A binder for this site on the DUF5655 domain-containing protein from Fulvivirgaceae has to cover a helical surface of mixed chemistry. Aliphatic side chains, which are best buried, lie beside glutamates and arginines, which need water or a polar partner.

The target sequence: MHSESDREILAESVNGFVSRCPCCLEYNVAYKTVLLVFDEEAMLRFFEWVLSYRHSLENFHVFPHGRHHIYSSPHSNLFLVYSDAELDELSGMFAEVQILLEARKLVGR

The starting minibinder, 69 residues long: DNVSHEVIGDQIILFAGDDVYQGTAMEMIRLLVLIILTKQALGREEDKEDIRQLKVALRVVLKVWEAQN

Here is the predicted structure of the unmutated complex.
């Protein structure tokens, strides 16, 4: 794993960022206290989940803290929970990442 | 020819035919992607050369962005 100083910053917000290692194409998705590390396909699946929350209650549970949207991590004992506002912030970061990925696709990179 | 650019600080000035565009590398990438995708969706024959030139410009701006990041 390369250091964060060697990575491209693809998106930033108040509470997070998305970066990519240019040599191995590993993505860091950092939001608040959590750092998720993905390849491109896994990151796109995560962001697809983030975008779907507004029209799906499948992964919804009422918790005392107002974070009702549940993302099931690959670890059976680790679940991430998000509020609507947090998912909105993640969606904004994904929009920026999508533009860069589409740009690279359009120029064959 | 039809596309050229200058970099001044964090700004790119893109010259495309008679048009001049200015913005950061990311702003220019966003604009070029939008224009290319819109023209591709229209599917007009008269846009094919424009799309090719826009992709050349996009490649240049991406290279500038990569050098800055």
């Amino acid at each position: 794993m390369h250091s964060e100083s060697d990575r491209e910053i693809l998106a930033e917000s108040v509470n997070g960022f998305v970066s990519r290692c240019p040599c191995c194409l590993e993505y860091n998705v950092a939001y608040k206290t959590v750092l998720l590390v993905f390849d491109e396909e896994a990151m796109l699946r995560f962001f697809e989940w983030v975008l779907s929350y507004r029209h799906s209650l499948e992964n919804f549970h009422v918790f005392p803290h107002g974070r009702h949207h549940i993302y099931s991590s690959p670890h059976s004992n680790l679940f991430l929970v998000y509020s609507d506002a947090e998912l909105d912030e993640l969606s904004g970061m994904f929009a920026e990442v999508q533009i860069l990925l589409e740009a690279r696709k359009l120029v064959g990179r | 020819d039809n596309v050229s650019h200058e970099v001044i600080g964090d700004q790119i000035i893109l010259f495309a035919g008679d048009d001049v565009y200015q913005g950061t590398a990311m702003e220019m990438i966003r604009l070029l992607v939008l224009i290319i995708l819109t023209k591709q969706a229209l599917g007009r024959e008269e846009d094919k050369e424009d799309i090719r030139q826009l992709k050349v410009a996009l490649r240049v701006v991406l290279k500038v962005w990569e050098a800055q990041n």

The binder met the target with two helices. Each design added one mutation to the reference, the best design up to that point. All structures and outcomes here were computed, and none was checked at the bench.

## Design 1: Ile35 to Glu

Ile35, in the binder's first helix, had no persistent contact with the target. Changing it to Glu gave a better predicted binder, which became the reference. Glu35 made no steady contact either, and binder Arg30 lost its packing against target Ile99. The contacts do not explain the gain, although a charge may suit a position facing away from the target.

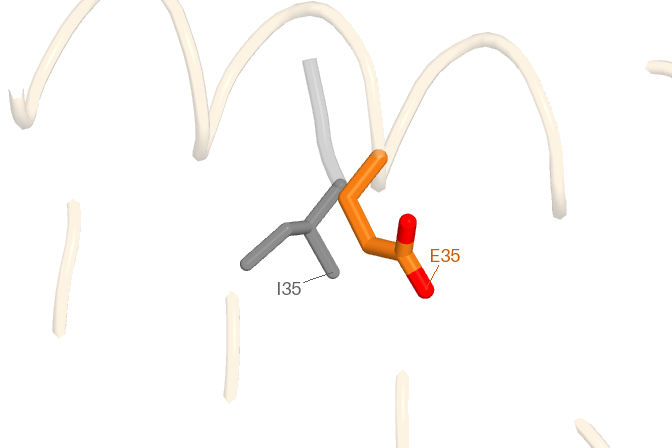
Ile35 to Glu, with the old side chain gray and the new one orange; target residues, blue in the close-ups, are here too distant to appear. In every panel, a dashed line is a polar contact in that particular model; the description keeps to bonds found in a majority of the models.

## Design 2: Val33 to Gln

Val33 of the first helix lay against target Glu102, Ala103 and Leu106. With Gln there, predicted binding was weaker. The amide formed a hydrogen bond to the backbone of target Ile99, but the side chain lost Ala103, and binder Leu37 lost Glu102. Despite some added packing elsewhere, the hydrogen bond probably did not repay the loss of a compact nonpolar fit.

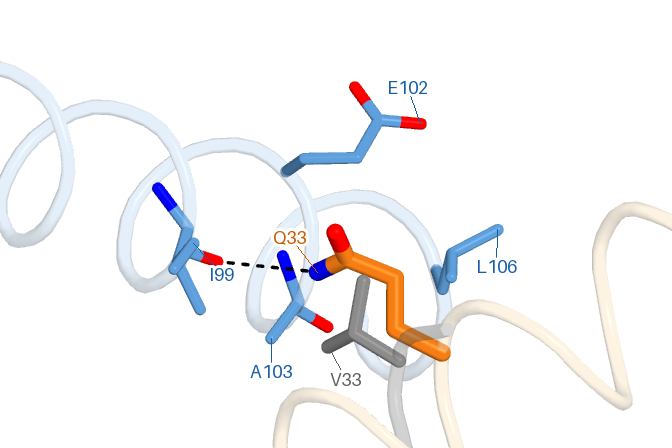
Val33 to Gln, beside target Ile99, Glu102, Ala103 and Leu106.

## Design 3: Lys55 to Tyr

In the second helix, Lys55 only grazed target Leu106 and Val107. The calculation disfavored Tyr in its place. The ring did rest on Leu106, and binder Arg30 regained target Ile99, so the contacts leave this result unexplained.

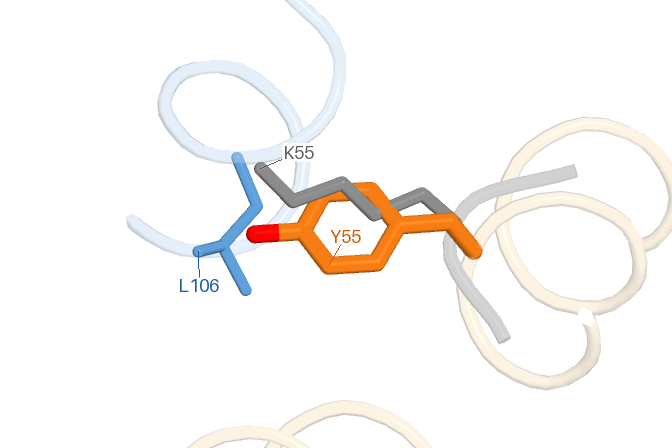
Lys55 to Tyr, with target Leu106.

## Design 4: Arg59 to Trp

Arg59, a turn further along the second helix, leaned on target Val107. The Trp variant was inferior by the score. The indole kept Val107 and found no new partner, suggesting that aromatic bulk had little to offer here.

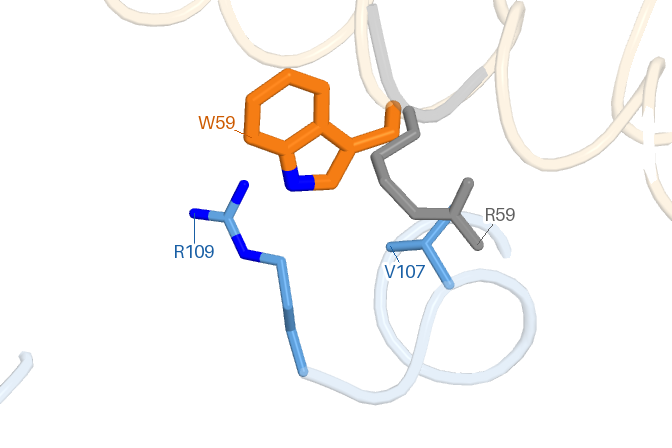
Arg59 to Trp, near target Val107 and Arg109.

## Design 5: Ile29 to Val

Ile29, in the first helix, made glancing contact with target Ile99, Leu100 and Ala103. Shortening it to Val left predicted binding about the same, and Ile stayed. Val29 still skimmed Ile99 and Ala103, while binder Met26 picked up Ile99. The deleted carbon had apparently contributed little.

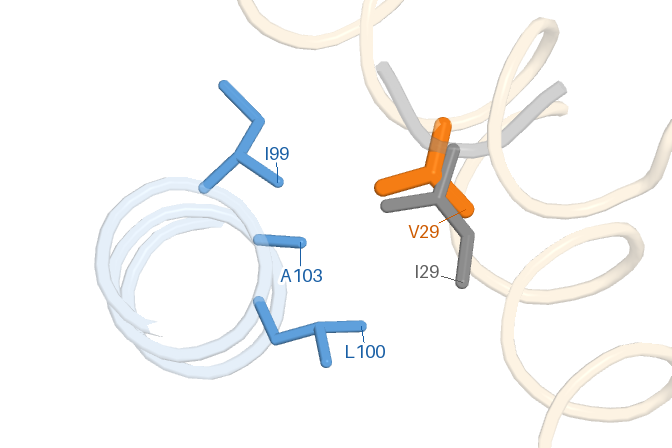
Ile29 to Val, facing target Ile99, Leu100 and Ala103.

## Design 6: Leu37 to Arg

Leu37 of the first helix covered target Glu102 and Leu106. Arg was roughly equivalent by the score and was not retained. It lay against Glu102 and formed a salt bridge with it, but gave up Leu106. The ion pair and the lost hydrophobic contact may have canceled out.

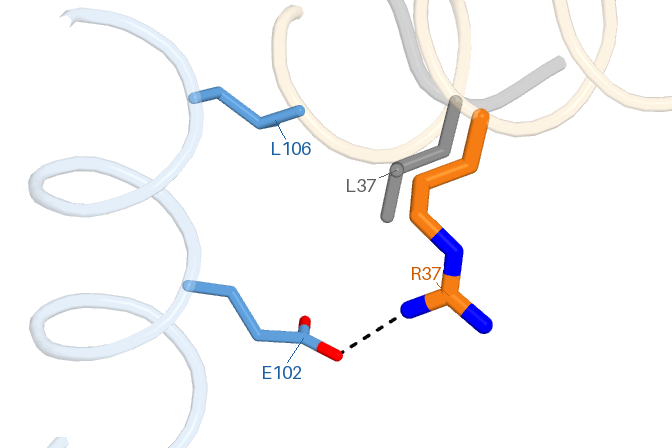
Leu37 to Arg, with target Glu102 and Leu106.

## Design 7: Arg59 to Asn

Binder Arg59, still resting on target Val107, was this time changed to Asn. The mutation was predicted to stabilize the complex and joined Glu35 in the reference. Asn59 kept Val107 and added a hydrogen bond to target Arg109, while binder Arg30 returned to target Ile99. A small neutral amide plausibly makes a better neighbor for Arg109 than another positive charge or a bulky indole.

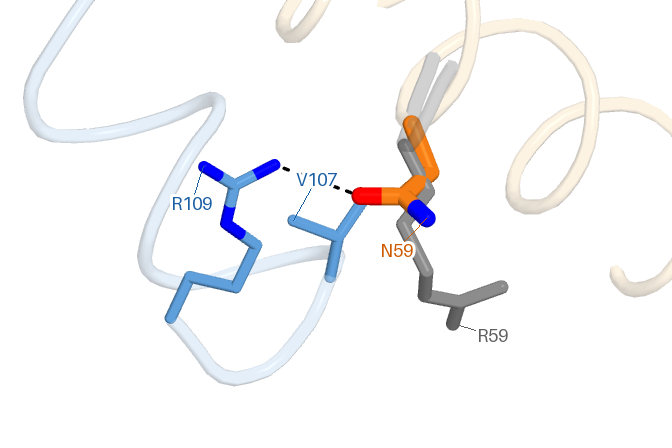
Arg59 to Asn, near target Val107 and Arg109.

## Design 8: Val56 to Glu

Val56 sat in the second helix without a regular partner on the target. The calculation was indifferent to Glu, and the reference stood. The new side chain also stayed clear of the target, which probably accounts for the lack of effect.

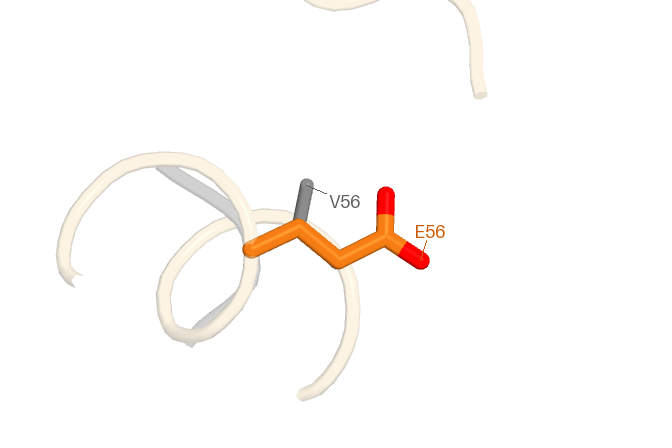
Val56 to Glu, with no target residue near enough to draw.

## Design 9: Leu58 to Tyr

From the second helix, Leu58 nestled among target Ala103, Leu106 and Val107. Tyr made a far poorer predicted binder. No reliable bound arrangement emerged, so its contacts could not be read. The long, rigid phenol was probably too much for a nonpolar hollow that fitted leucine.

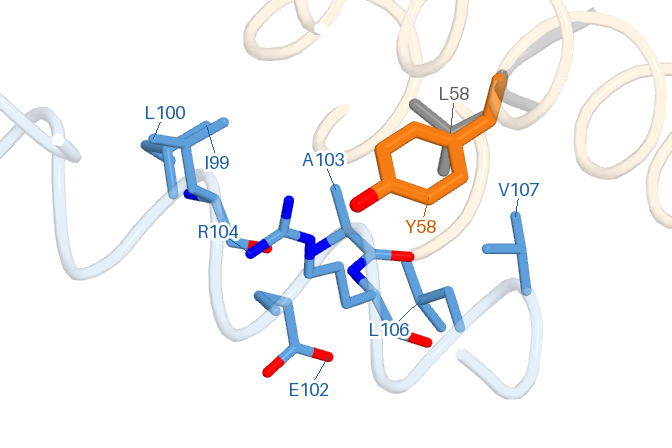
Leu58 to Tyr, overlaid on the reference pose, with target residues including Ala103, Leu106 and Val107.

## Design 10: His5 to Tyr

His5, in the binder's first strand, made no lasting contact with the target. Predicted binding was essentially unchanged with Tyr, which was not carried forward. Binder Val33 gained a contact with target Ile99, but Tyr5 itself remained outside the interface and presumably had little influence on it.

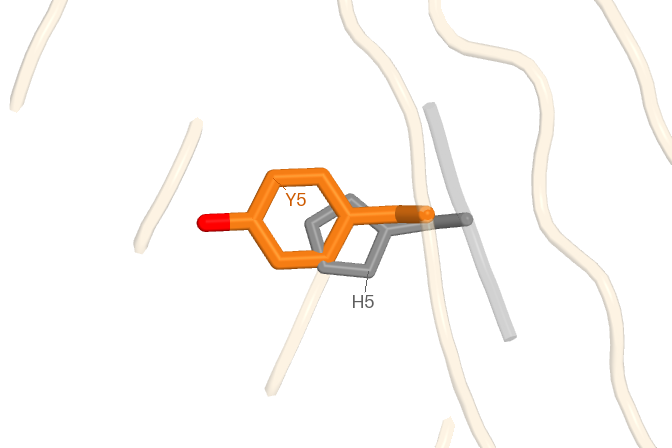
His5 to Tyr, with no target residue within drawing range.

## Design 11: Gln40 to Tyr

Gln40, in the first helix, just brushed target Leu106. Replacing it with Tyr was predicted to destabilize the complex. The ring made fuller contact with Leu106, so the packing offers no clear cause. As at binder position 55, setting a tyrosine against this leucine did not help.

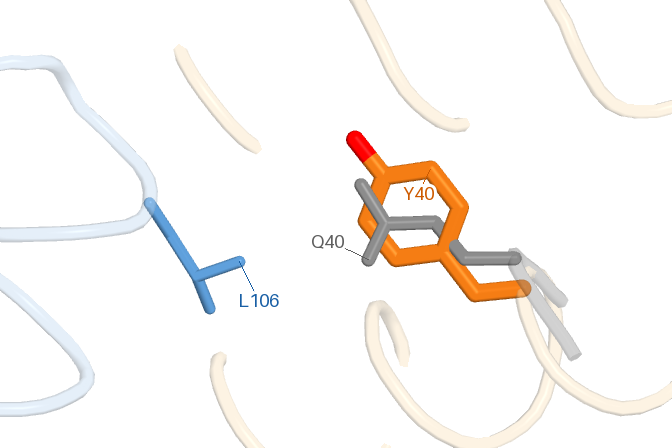
Gln40 to Tyr, beside target Leu106.

## Design 12: Leu62 to Lys

Leu62 of the second helix lay along target Arg104. Predicted binding was much weaker with Lys, and the binder could not be placed with any certainty. A likely reason is that a positive charge replaced a nonpolar contact right beside target Arg104 and near Arg109.

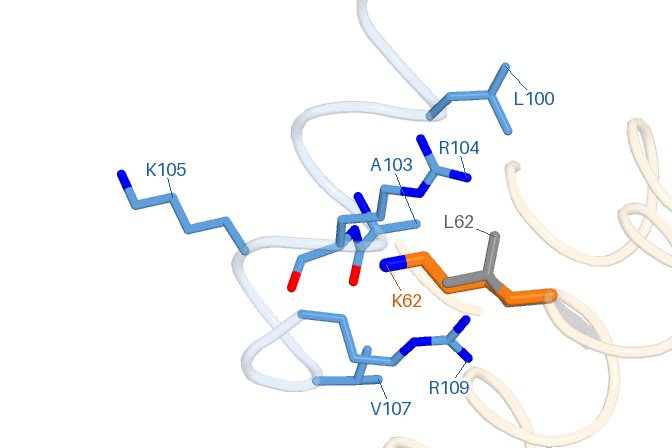
Leu62 to Lys, superimposed on the reference pose, with target residues including Ala103, Arg104 and Arg109.

## Design 13: Leu58 to Gln

Binder Leu58, seated against target Ala103, Leu106 and Val107, was now changed to Gln. The calculation strongly disfavored this and gave no dependable binding geometry. Gln is close to Leu in size, so the cost probably came from burying a polar amide. Together with the Tyr result, this suggests that the hollow needs both a nonpolar surface and a matching shape.

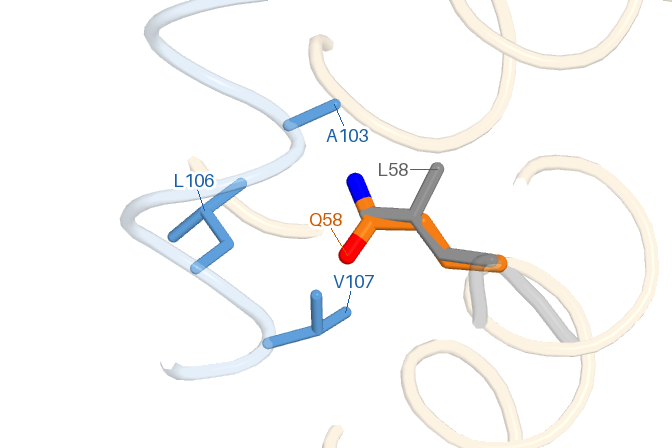
Leu58 to Gln, placed on the reference pose, among target Ala103, Leu106 and Val107.

## Design 14: Trp65 to Met

Trp65, late in the second helix, bridged Leu10 on a target strand and Leu100 on the target helix. The Met variant was a poorer predicted binder. It held Leu100 but lost Leu10, and binder Leu62 came off target Arg104, although binder Met26 gained target Ile99. The breadth of the indole seems to be what let it span both leucines.

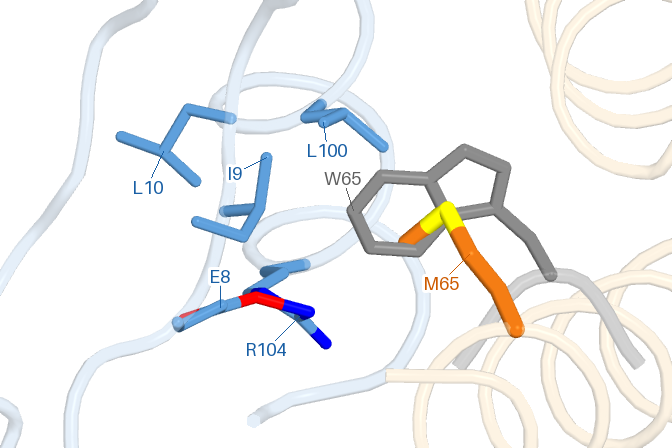
Trp65 to Met, with target Glu8, Ile9, Leu10, Leu100 and Arg104.

## Design 15: Arg30 to Pro

Arg30, within the first helix, rested against target Ile99. Pro was far inferior by the score, and the bound position was left uncertain. Proline lacks the backbone NH needed for helical hydrogen bonding, so it probably distorted a helix that carried much of the interface.

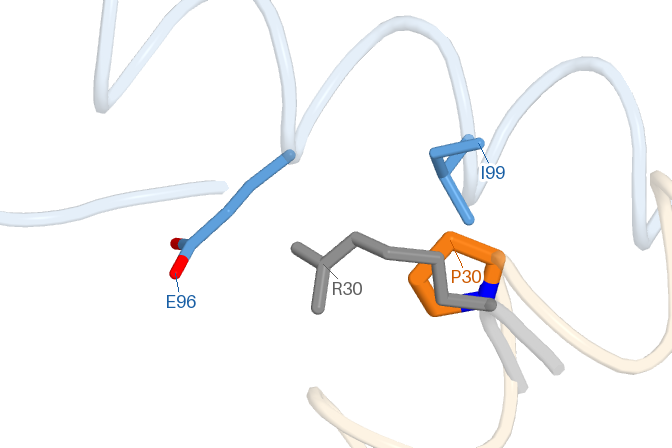
Arg30 to Pro, overlaid on the reference pose, near target Glu96 and Ile99.

## Design 16: Ile29 to Met

Binder Ile29 was still only lightly touching target Ile99, Leu100 and Ala103. With Met, predicted binding was stronger, and the mutation was kept. Met29 settled against all of these residues. Binder Met26 shifted from target Leu100 to Ile99, and binder Leu62 gained target Arg109. The longer, flexible chain probably filled space that the branched Ile and Val could not reach.

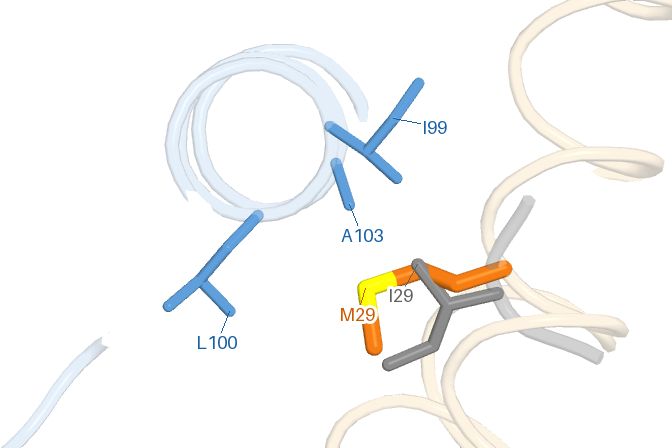
Ile29 to Met, facing target Ile99, Leu100 and Ala103.

## What this target wants

The best design combined Ile35 to Glu, Arg59 to Asn and Ile29 to Met. It was a far better predicted binder than the start, with a confidently modelled interface.

Its sequence: DNVSHEVIGDQIILFAGDDVYQGTAMEMMRLLVLEILTKQALGREEDKEDIRQLKVALNVVLKVWEAQN

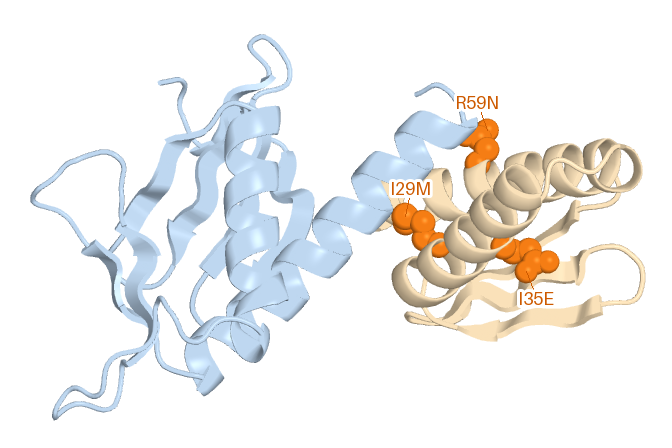
The final complex, with the target pale blue, the binder pale orange and the mutated Met29, Glu35 and Asn59 as orange spheres.

The predictions favored nonpolar cover for target Ile99, Leu100, Ala103, Leu106 and Val107. On the binder's first helix, that meant a long, flexible Met29 and a compact Val33, supported by Met26, Arg30, Ile36 and Leu37. On the second, it meant aliphatic Leu58 and a broad Trp65 reaching to target Leu10.

Around target Arg104 and Arg109, the favored binder residues were nonpolar Leu62 and small, neutral Asn59, although the latter's hydrogen bond did not persist in the final model. Binder Glu66 formed salt bridges with these arginines but was never varied. Away from the interface, Glu was preferred to Ile at binder position 35.

The calculations argued most strongly against a bulky or polar residue at binder position 58, a positive charge at 62 and proline at 30. They also disfavored Gln at 33, Met at 65 and the aromatic rings tried at 40, 55 and 59, even where these brought new contacts.